Replacements in a minibinder against a probable phenolic acid decarboxylase

The target was a probable phenolic acid decarboxylase from Vibrio cholerae serotype O1. Its site comprised a strand available for backbone pairing and a neighbouring helical segment with flanking loops. All structures and changes in binding described here were computed, and none was measured.

Target sequence: MRFERNDLSGFLGKSFIYNYDQGWRYELYVKNATTIDYRVHSGIVGGRWVKDQTVHISRVGAAIYRVSWAEPTGTSVALTLNLEDYVVHGAIYFPRWIVDEPEKIACYQNDHLPLMEAYRDAGPIYPTHVIDSFATLIYMRDCGLNNEQVINCPPSELAEDYPFCLADKNLLPA

Starting 65-residue binder: MSDDWRKQIIPAELPSGAIFFVKAWVNADDPERVRLDFDAGNASPRLRAELAAAVVADVRRRRRR

Here is the predicted structure of the unmutated complex.
């Protein structure tokens, strides 16, 4: 192999903002080797934010990382980030009930986990709705590991010029 | 003076470590002729100038190689 698959140091602790081709803006923070936080600024489930989502992270090229996870809602996601060419690709498999009533998950998931699971169990799950799309990076930054200040509020509380308002700030943990 | 403009997405790294990905039209013959396209348009005039300078520096650096 031309790279060490177990060396995730080029990816961990980084924060990303990207726009899907449909115009939807998403924010990802790679908190550590097994955990992300994320925030959906706009799109089908705009307003949604999540902390401490367990994920699987694989290095599949020298600067190419895959992140995948299954959610309490029944949604499955796989992201590929190419940090050499600055390419993002996302595959999102939404259960039918989310597509029908996306406002049900447009919240801080962590305060509503039993409710998310109850919605998932009630369904309908099929037919799933698949988003398979490229996204353009807008913003990237090393925020360090386990930084609870990176994503700590809903998208509605962000400044109008976010993320530009962060340009001069030191975001690394003390 | 060329009318050959090339659209690029350029990582503009600031001293803080923040990287903004800026859409730019760069003139094929003159790298100092750059037109930036800021999505949403909410960057302050000072920040826009700083990002523009980072873009020009990146283009110059790439041409020296």
């Amino acid at each position: 192999m031309r790279f060490e698959r177990n060396d995730l140091s080029g990816f961990l602790g980084k924060s990303f903002i990207y726009n899907y081709d449909q115009g939807w803006r998403y924010e990802l923070y790679v908190k550590n080797a097994t955990t992300i936080d994320y925030r959906v600024h706009s799109g089908i489930v705009g307003g949604r934010w999540v902390k401490d989502q367990t994920v699987h992270i694989s290095r599949v090229g020298a600067a190419i990382y895959r992140v995948s996870w299954a959610e309490p809602t029944g949604t499955s996601v796989a992201l590929t980030l190419n940090l050499e060419d600055y390419v993002v690709h996302g595959a999102i498999y939404f259960p039918r009930w989310i597509v029908d009533e996306p406002e049900k998950i447009a919240c801080y998931q962590n305060d509503h986990l039993p409710l998310m699971e109850a919605y998932r169990d009630a369904g309908p799950i099929y037919p799933t709705h698949v988003i398979d799309s490229f996204a353009t990076l807008i913003y990237m930054r090393d925020c360090g590991l386990n930084n609870e200040q990176v994503i700590n509020c809903p998208p509605s509380e962000l400044a109008e010029d976010y993320p530009f308002c962060l340009a001069d700030k030191n975001l690394l943990p003390a | 003076m060329s009318d050959d403009w090339r659209k690029q997405i350029i990582p503009a790294e600031l001293p803080s470590g923040a990287i903004f990905f800026v859409k730019a039209w760069v003139n094929a013959d003159d790298p100092e002729r750059v037109r930036l396209d800021f999505d949403a348009g909410n960057a302050s005039p000072r920040l826009r100038a700083e990002l523009a300078a980072a873009v020009v520096a990146d283009v110059r650096r790439r041409r020296r190689r």

Each variant was made from, and compared with, the best design to that point, called the template. Replacements were always in the binder.

1. The variant had valine in place of Leu14, which lay against target Ala167, and glutamine in place of Asp39, a loop residue without a steady partner. Predicted binding was essentially unchanged, and the template stayed. Val14 still met Ala167, suggesting that a shorter hydrophobic side chain sufficed. Gln39 hydrogen-bonded to target Arg25 and Leu137 and touched Ile138, without evident net benefit.

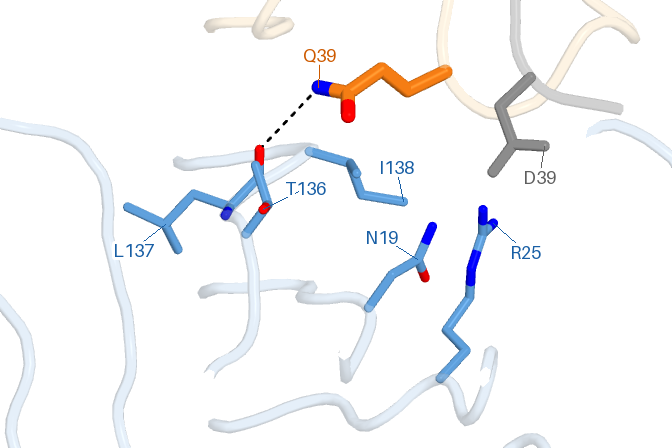
Glutamine (orange) in place of binder Asp39 (gray), with target residues including Arg25, Leu137 and Ile138 (blue). Throughout, dashed lines are the polar contacts of just the one model drawn; the description keeps to bonds found in a majority of the models.

2. Glutamine was put in place of Gly17, which grazed target Met140 and Arg141 from the second strand, and histidine in place of Asn42, a loop residue that touched target Glu160 and Asp161 and hydrogen-bonded to the Glu160 backbone. Predicted affinity fell sharply, and neither was kept. His42 still engaged both acidic residues, while Gln17 made only glancing contact. These contacts did not explain the loss, and neither replacement was tested alone.

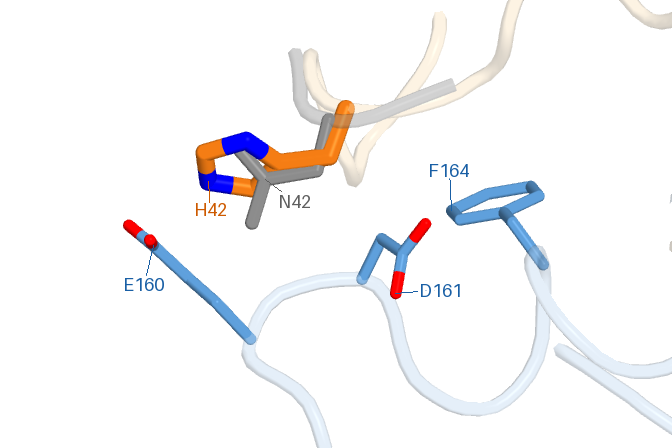
Histidine in place of binder Asn42, with target Glu160, Asp161 and Phe164.

3. This variant carried arginine in place of Phe21 and glycine in place of Leu47. From the second strand, Phe21 had contacted target Tyr86 and Leu137 through Met140; from the helix, Leu47 had met target Phe164 and Ala167. The pair was predicted to be deleterious and was dropped. Arg21 preserved the backbone pairing with Ile138 but lost Leu137, Tyr139 and Met140, and Gly47 scarcely reached Ala167. Lost hydrophobic packing at either position could have been responsible, and glycine may also have loosened the helix.

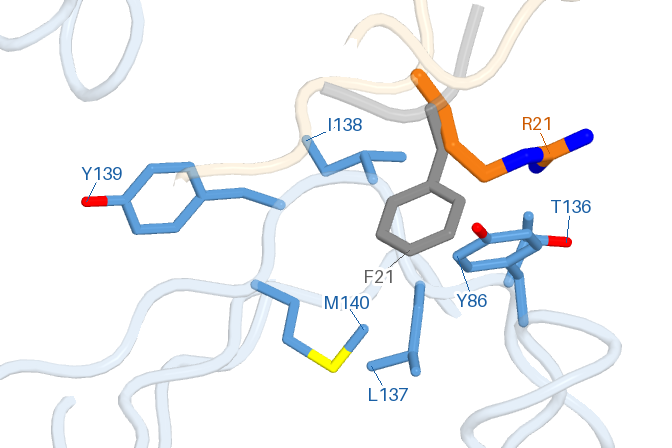
Arginine in place of binder Phe21, with target Tyr86 and Thr136 through Met140.

4. Phenylalanine in place of Pro11, which rested on target Tyr86 from the first strand, was combined with isoleucine in place of Phe21, which touched the same tyrosine and the target strand. By the model, the variant was far less likely to bind, and the template stood. The binder could not be placed reliably, so its new contacts were unknown. Crowding near Tyr86 and loss of the ring at binder position 21 were both plausible causes.

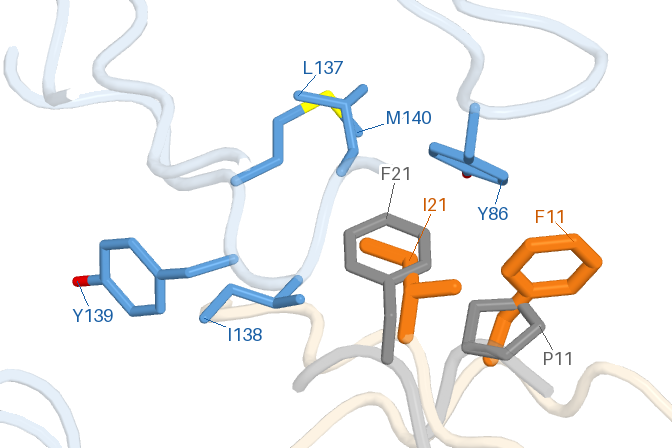
Isoleucine in place of binder Phe21 and phenylalanine in place of Pro11, with target Tyr86 and Leu137 through Met140.

5. Glutamate was introduced in place of Ala18, a second-strand residue lying against target Arg141. Predicted binding was improved, and this variant became the template. Glu18 hydrogen-bonded to target Tyr139 and Asn170 and lay against Tyr139 and Ala167, while binder Arg46 gained contact with target Leu171. The longer side chain probably helped by bridging polar groups on the target's strand and helix, which alanine could not do.

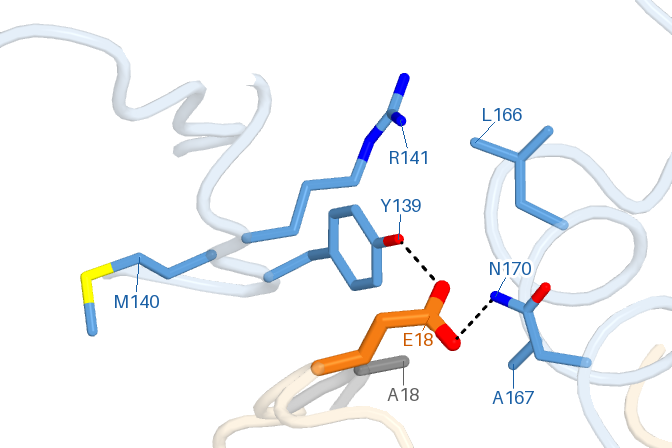
Glutamate in place of binder Ala18, with target Tyr139, Arg141, Ala167 and Asn170.

6. Alanine was placed in the binder helix in place of Arg46, which leaned on target Leu171. The replacement was predicted to be neutral and was not retained. Ala46 only brushed Leu171, so the arginine's contact apparently contributed little.

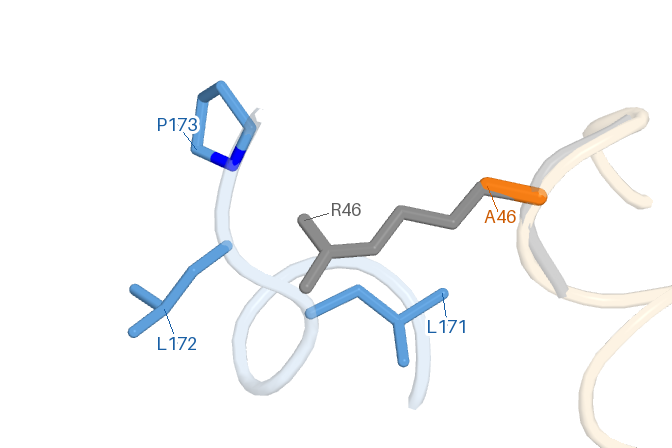
Alanine in place of binder Arg46, with target Leu171, Leu172 and Pro173.

7. The variant had aspartate in place of Glu18, the hydrogen-bonding partner of target Tyr139 and Asn170. Predicted affinity fell, so glutamate remained. Asp18 had the same charge and the same partners, although binder Leu47 lost contact with target Leu171. The shorter side chain may have reached those partners only with poorer geometry or a small shift of the binder.

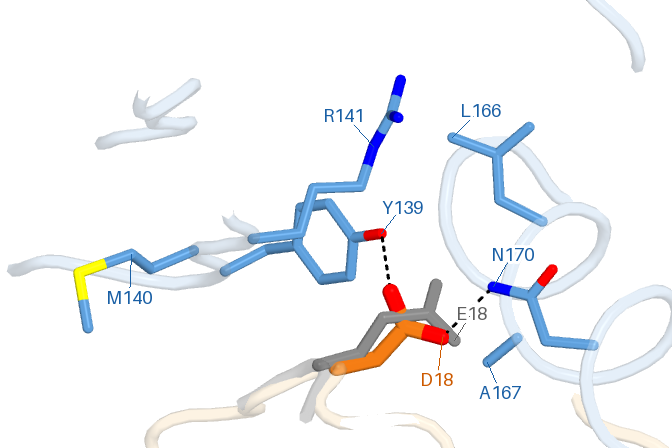
Aspartate in place of binder Glu18, with target Tyr139, Ala167 and Asn170.

8. Two loop replacements were combined: leucine in place of Ser16, which touched target Asn170, and tyrosine in place of Asn42, which engaged target Glu160, Asp161 and Phe164. They were expected to hurt binding greatly and were discarded. Leu16 still met Asn170, Tyr42 retained only Phe164, and binder Ala43 and Leu47 lost target Phe164 and Ala167, respectively. Added bulk at either position may have disturbed packing against the target helix.

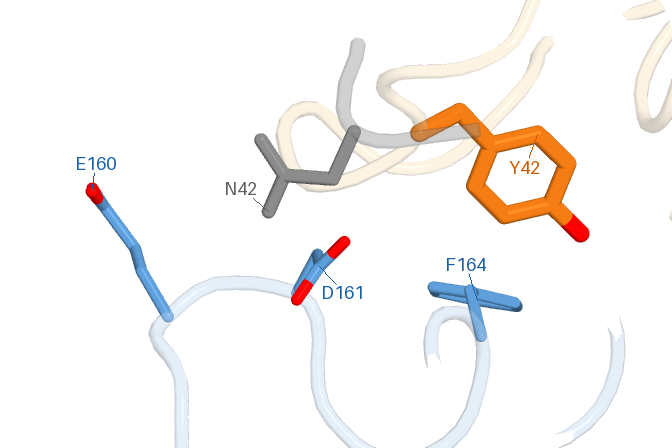
Tyrosine in place of binder Asn42, with target Glu160, Asp161 and Phe164.

9. Proline was tested in place of Asn42, which hydrogen-bonded to the backbone of target Glu160 and touched Asp161 and Phe164. Predicted affinity held about level, and the template was kept. Pro42 retained the latter two contacts without the hydrogen bond, suggesting that the bond was dispensable, although a new salt bridge between binder Asp39 and target Arg25 may have compensated.

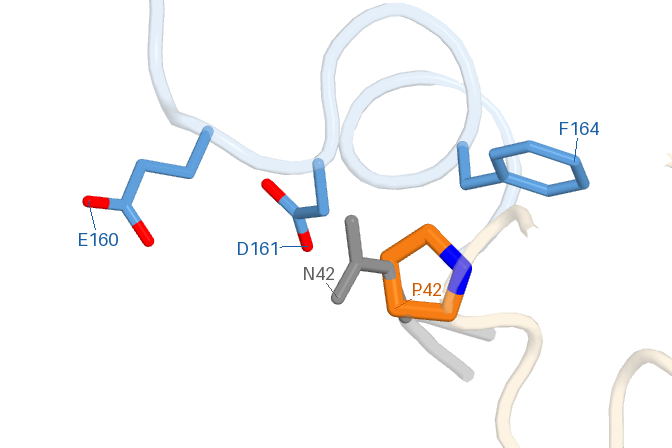
Proline in place of binder Asn42, with target Glu160, Asp161 and Phe164.

10. Lysine was put in place of Ala28, a loop residue with no lasting target contact. By the model, the variant was about as likely to bind as the template, which it did not displace. Lys28 also found no partner, and presumably lay too far away for its charge to matter.

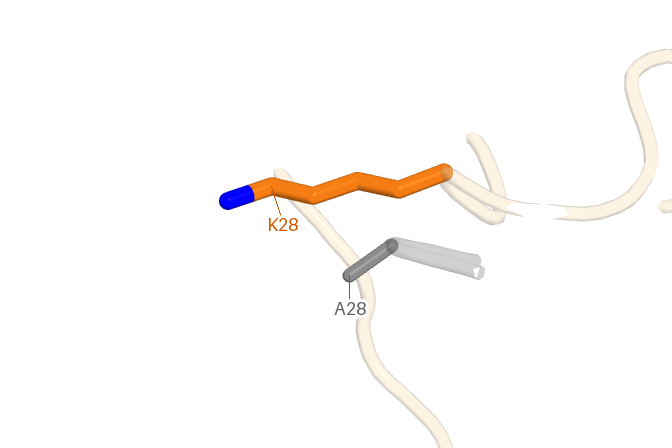
Lysine in place of binder Ala28, with no target residue near enough to be drawn.

11. This variant carried tyrosine in place of Ile9, which grazed target Thr136 from the first strand, and leucine in place of Asn42, which contacted target Glu160, Asp161 and Phe164. Predicted affinity rose slightly, and both entered the template. Tyr9 rested more fully on Thr136, while Leu42 lay against Phe164 and gave up the hydrogen bond to Glu160. Either the tyrosine's broader surface or the leucine's nonpolar fit to the phenyl ring could have supplied the gain.

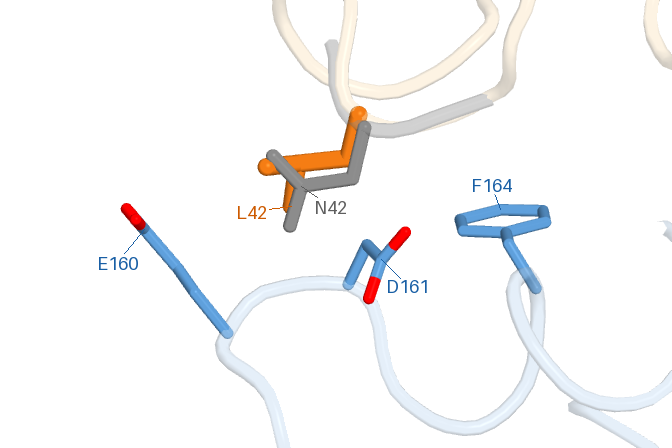
Leucine in place of binder Asn42, with target Glu160, Asp161 and Phe164.

12. Alanine in place of Asp3, near the amino terminus, was paired with glutamate in place of Arg35, on the third strand; neither original residue had a steady target partner. Predicted binding was about unchanged, and the pair was not adopted. Neither new residue engaged the target, which probably explained why even a charge reversal was tolerated.

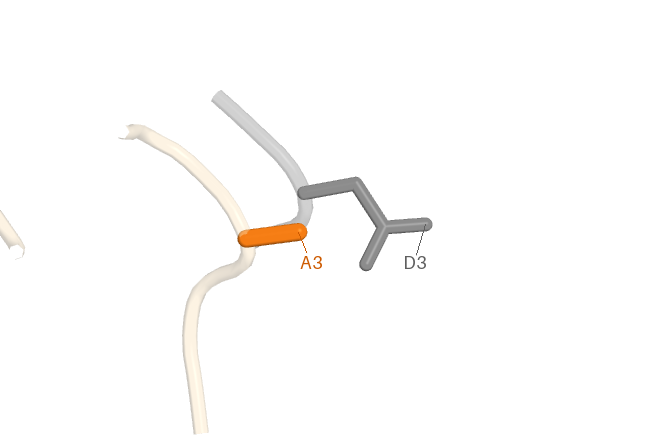
Alanine in place of binder Asp3, with the old binder overlaid on the new pose and no target residue near enough to be drawn.

13. The variant had threonine in place of Lys23, on the second strand, and valine in place of Ala40, in a loop; neither old residue consistently touched the target. Together they were expected to help binding slightly, and the variant became the template. Thr23 made no steady contact, and Val40 just reached target Phe164. A little extra nonpolar cover there was possible, but so faint a contact did not clearly explain the gain.

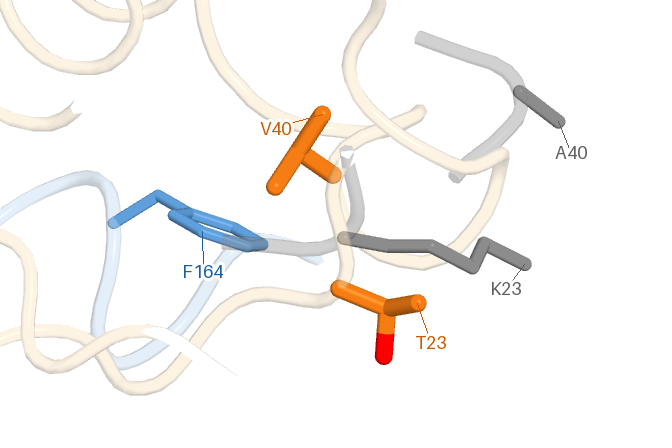
Valine in place of binder Ala40 and threonine in place of Lys23, with target Phe164 and the old binder overlaid on the new pose.

14. Alanine in place of Asp3 was combined with tyrosine in place of Trp5, on the first strand; both old residues lacked steady target contacts. The combination was predicted to be neutral, leaving the template as it was. Both new residues remained off the interface, the likely reason for the lack of effect.

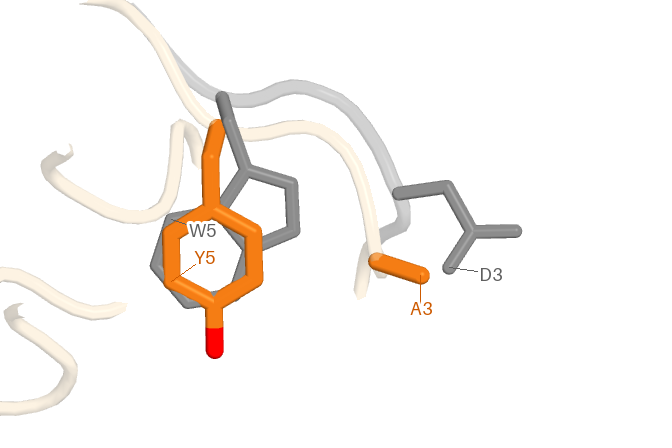
Alanine in place of binder Asp3 and tyrosine in place of Trp5, with no target residue near enough to be drawn.

The best design overall was variant 13, which carried Tyr9, Glu18, Thr23, Val40 and Leu42. Its predicted binding was greatly improved over the starting binder's, and its interface was modelled with confidence.

Final binder sequence: MSDDWRKQYIPAELPSGEIFFVTAWVNADDPERVRLDFDVGLASPRLRAELAAAVVADVRRRRRR

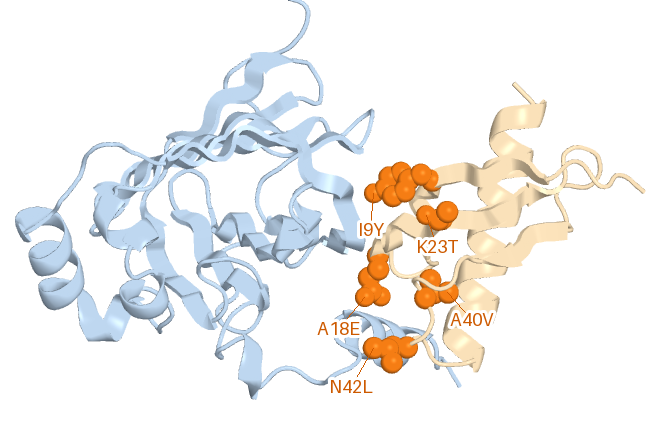
The final complex, with the target in pale blue, the binder in pale orange and side chains that differ from the start as orange spheres.

The predictions favored a binder strand that paired through the backbones of Ile19 and Phe21 with target Met140 and Ile138. Hydrophobic side chains accompanied this pairing: binder Phe21 against target Tyr86 and the strand, binder Phe20 (never varied) between target Tyr139 and the helix, and binder Leu47 against target Phe164, Ala167 and Leu171. The clearest single preference was at binder position 18, where glutamate, reaching target Tyr139 and Asn170, was favored over alanine and aspartate. Tyrosine at binder position 9 and moderately sized nonpolar residues at 40 and 42 had weaker support, since their gains arose only in paired replacements.

The predictions disfavored variants that lost binder Phe21 along with Pro11 or Leu47, and those that combined an aromatic ring at position 42 with a larger residue at 16 or 17. Replacements away from the interface, at binder positions 3, 5, 28 and 35, offered no predicted advantage.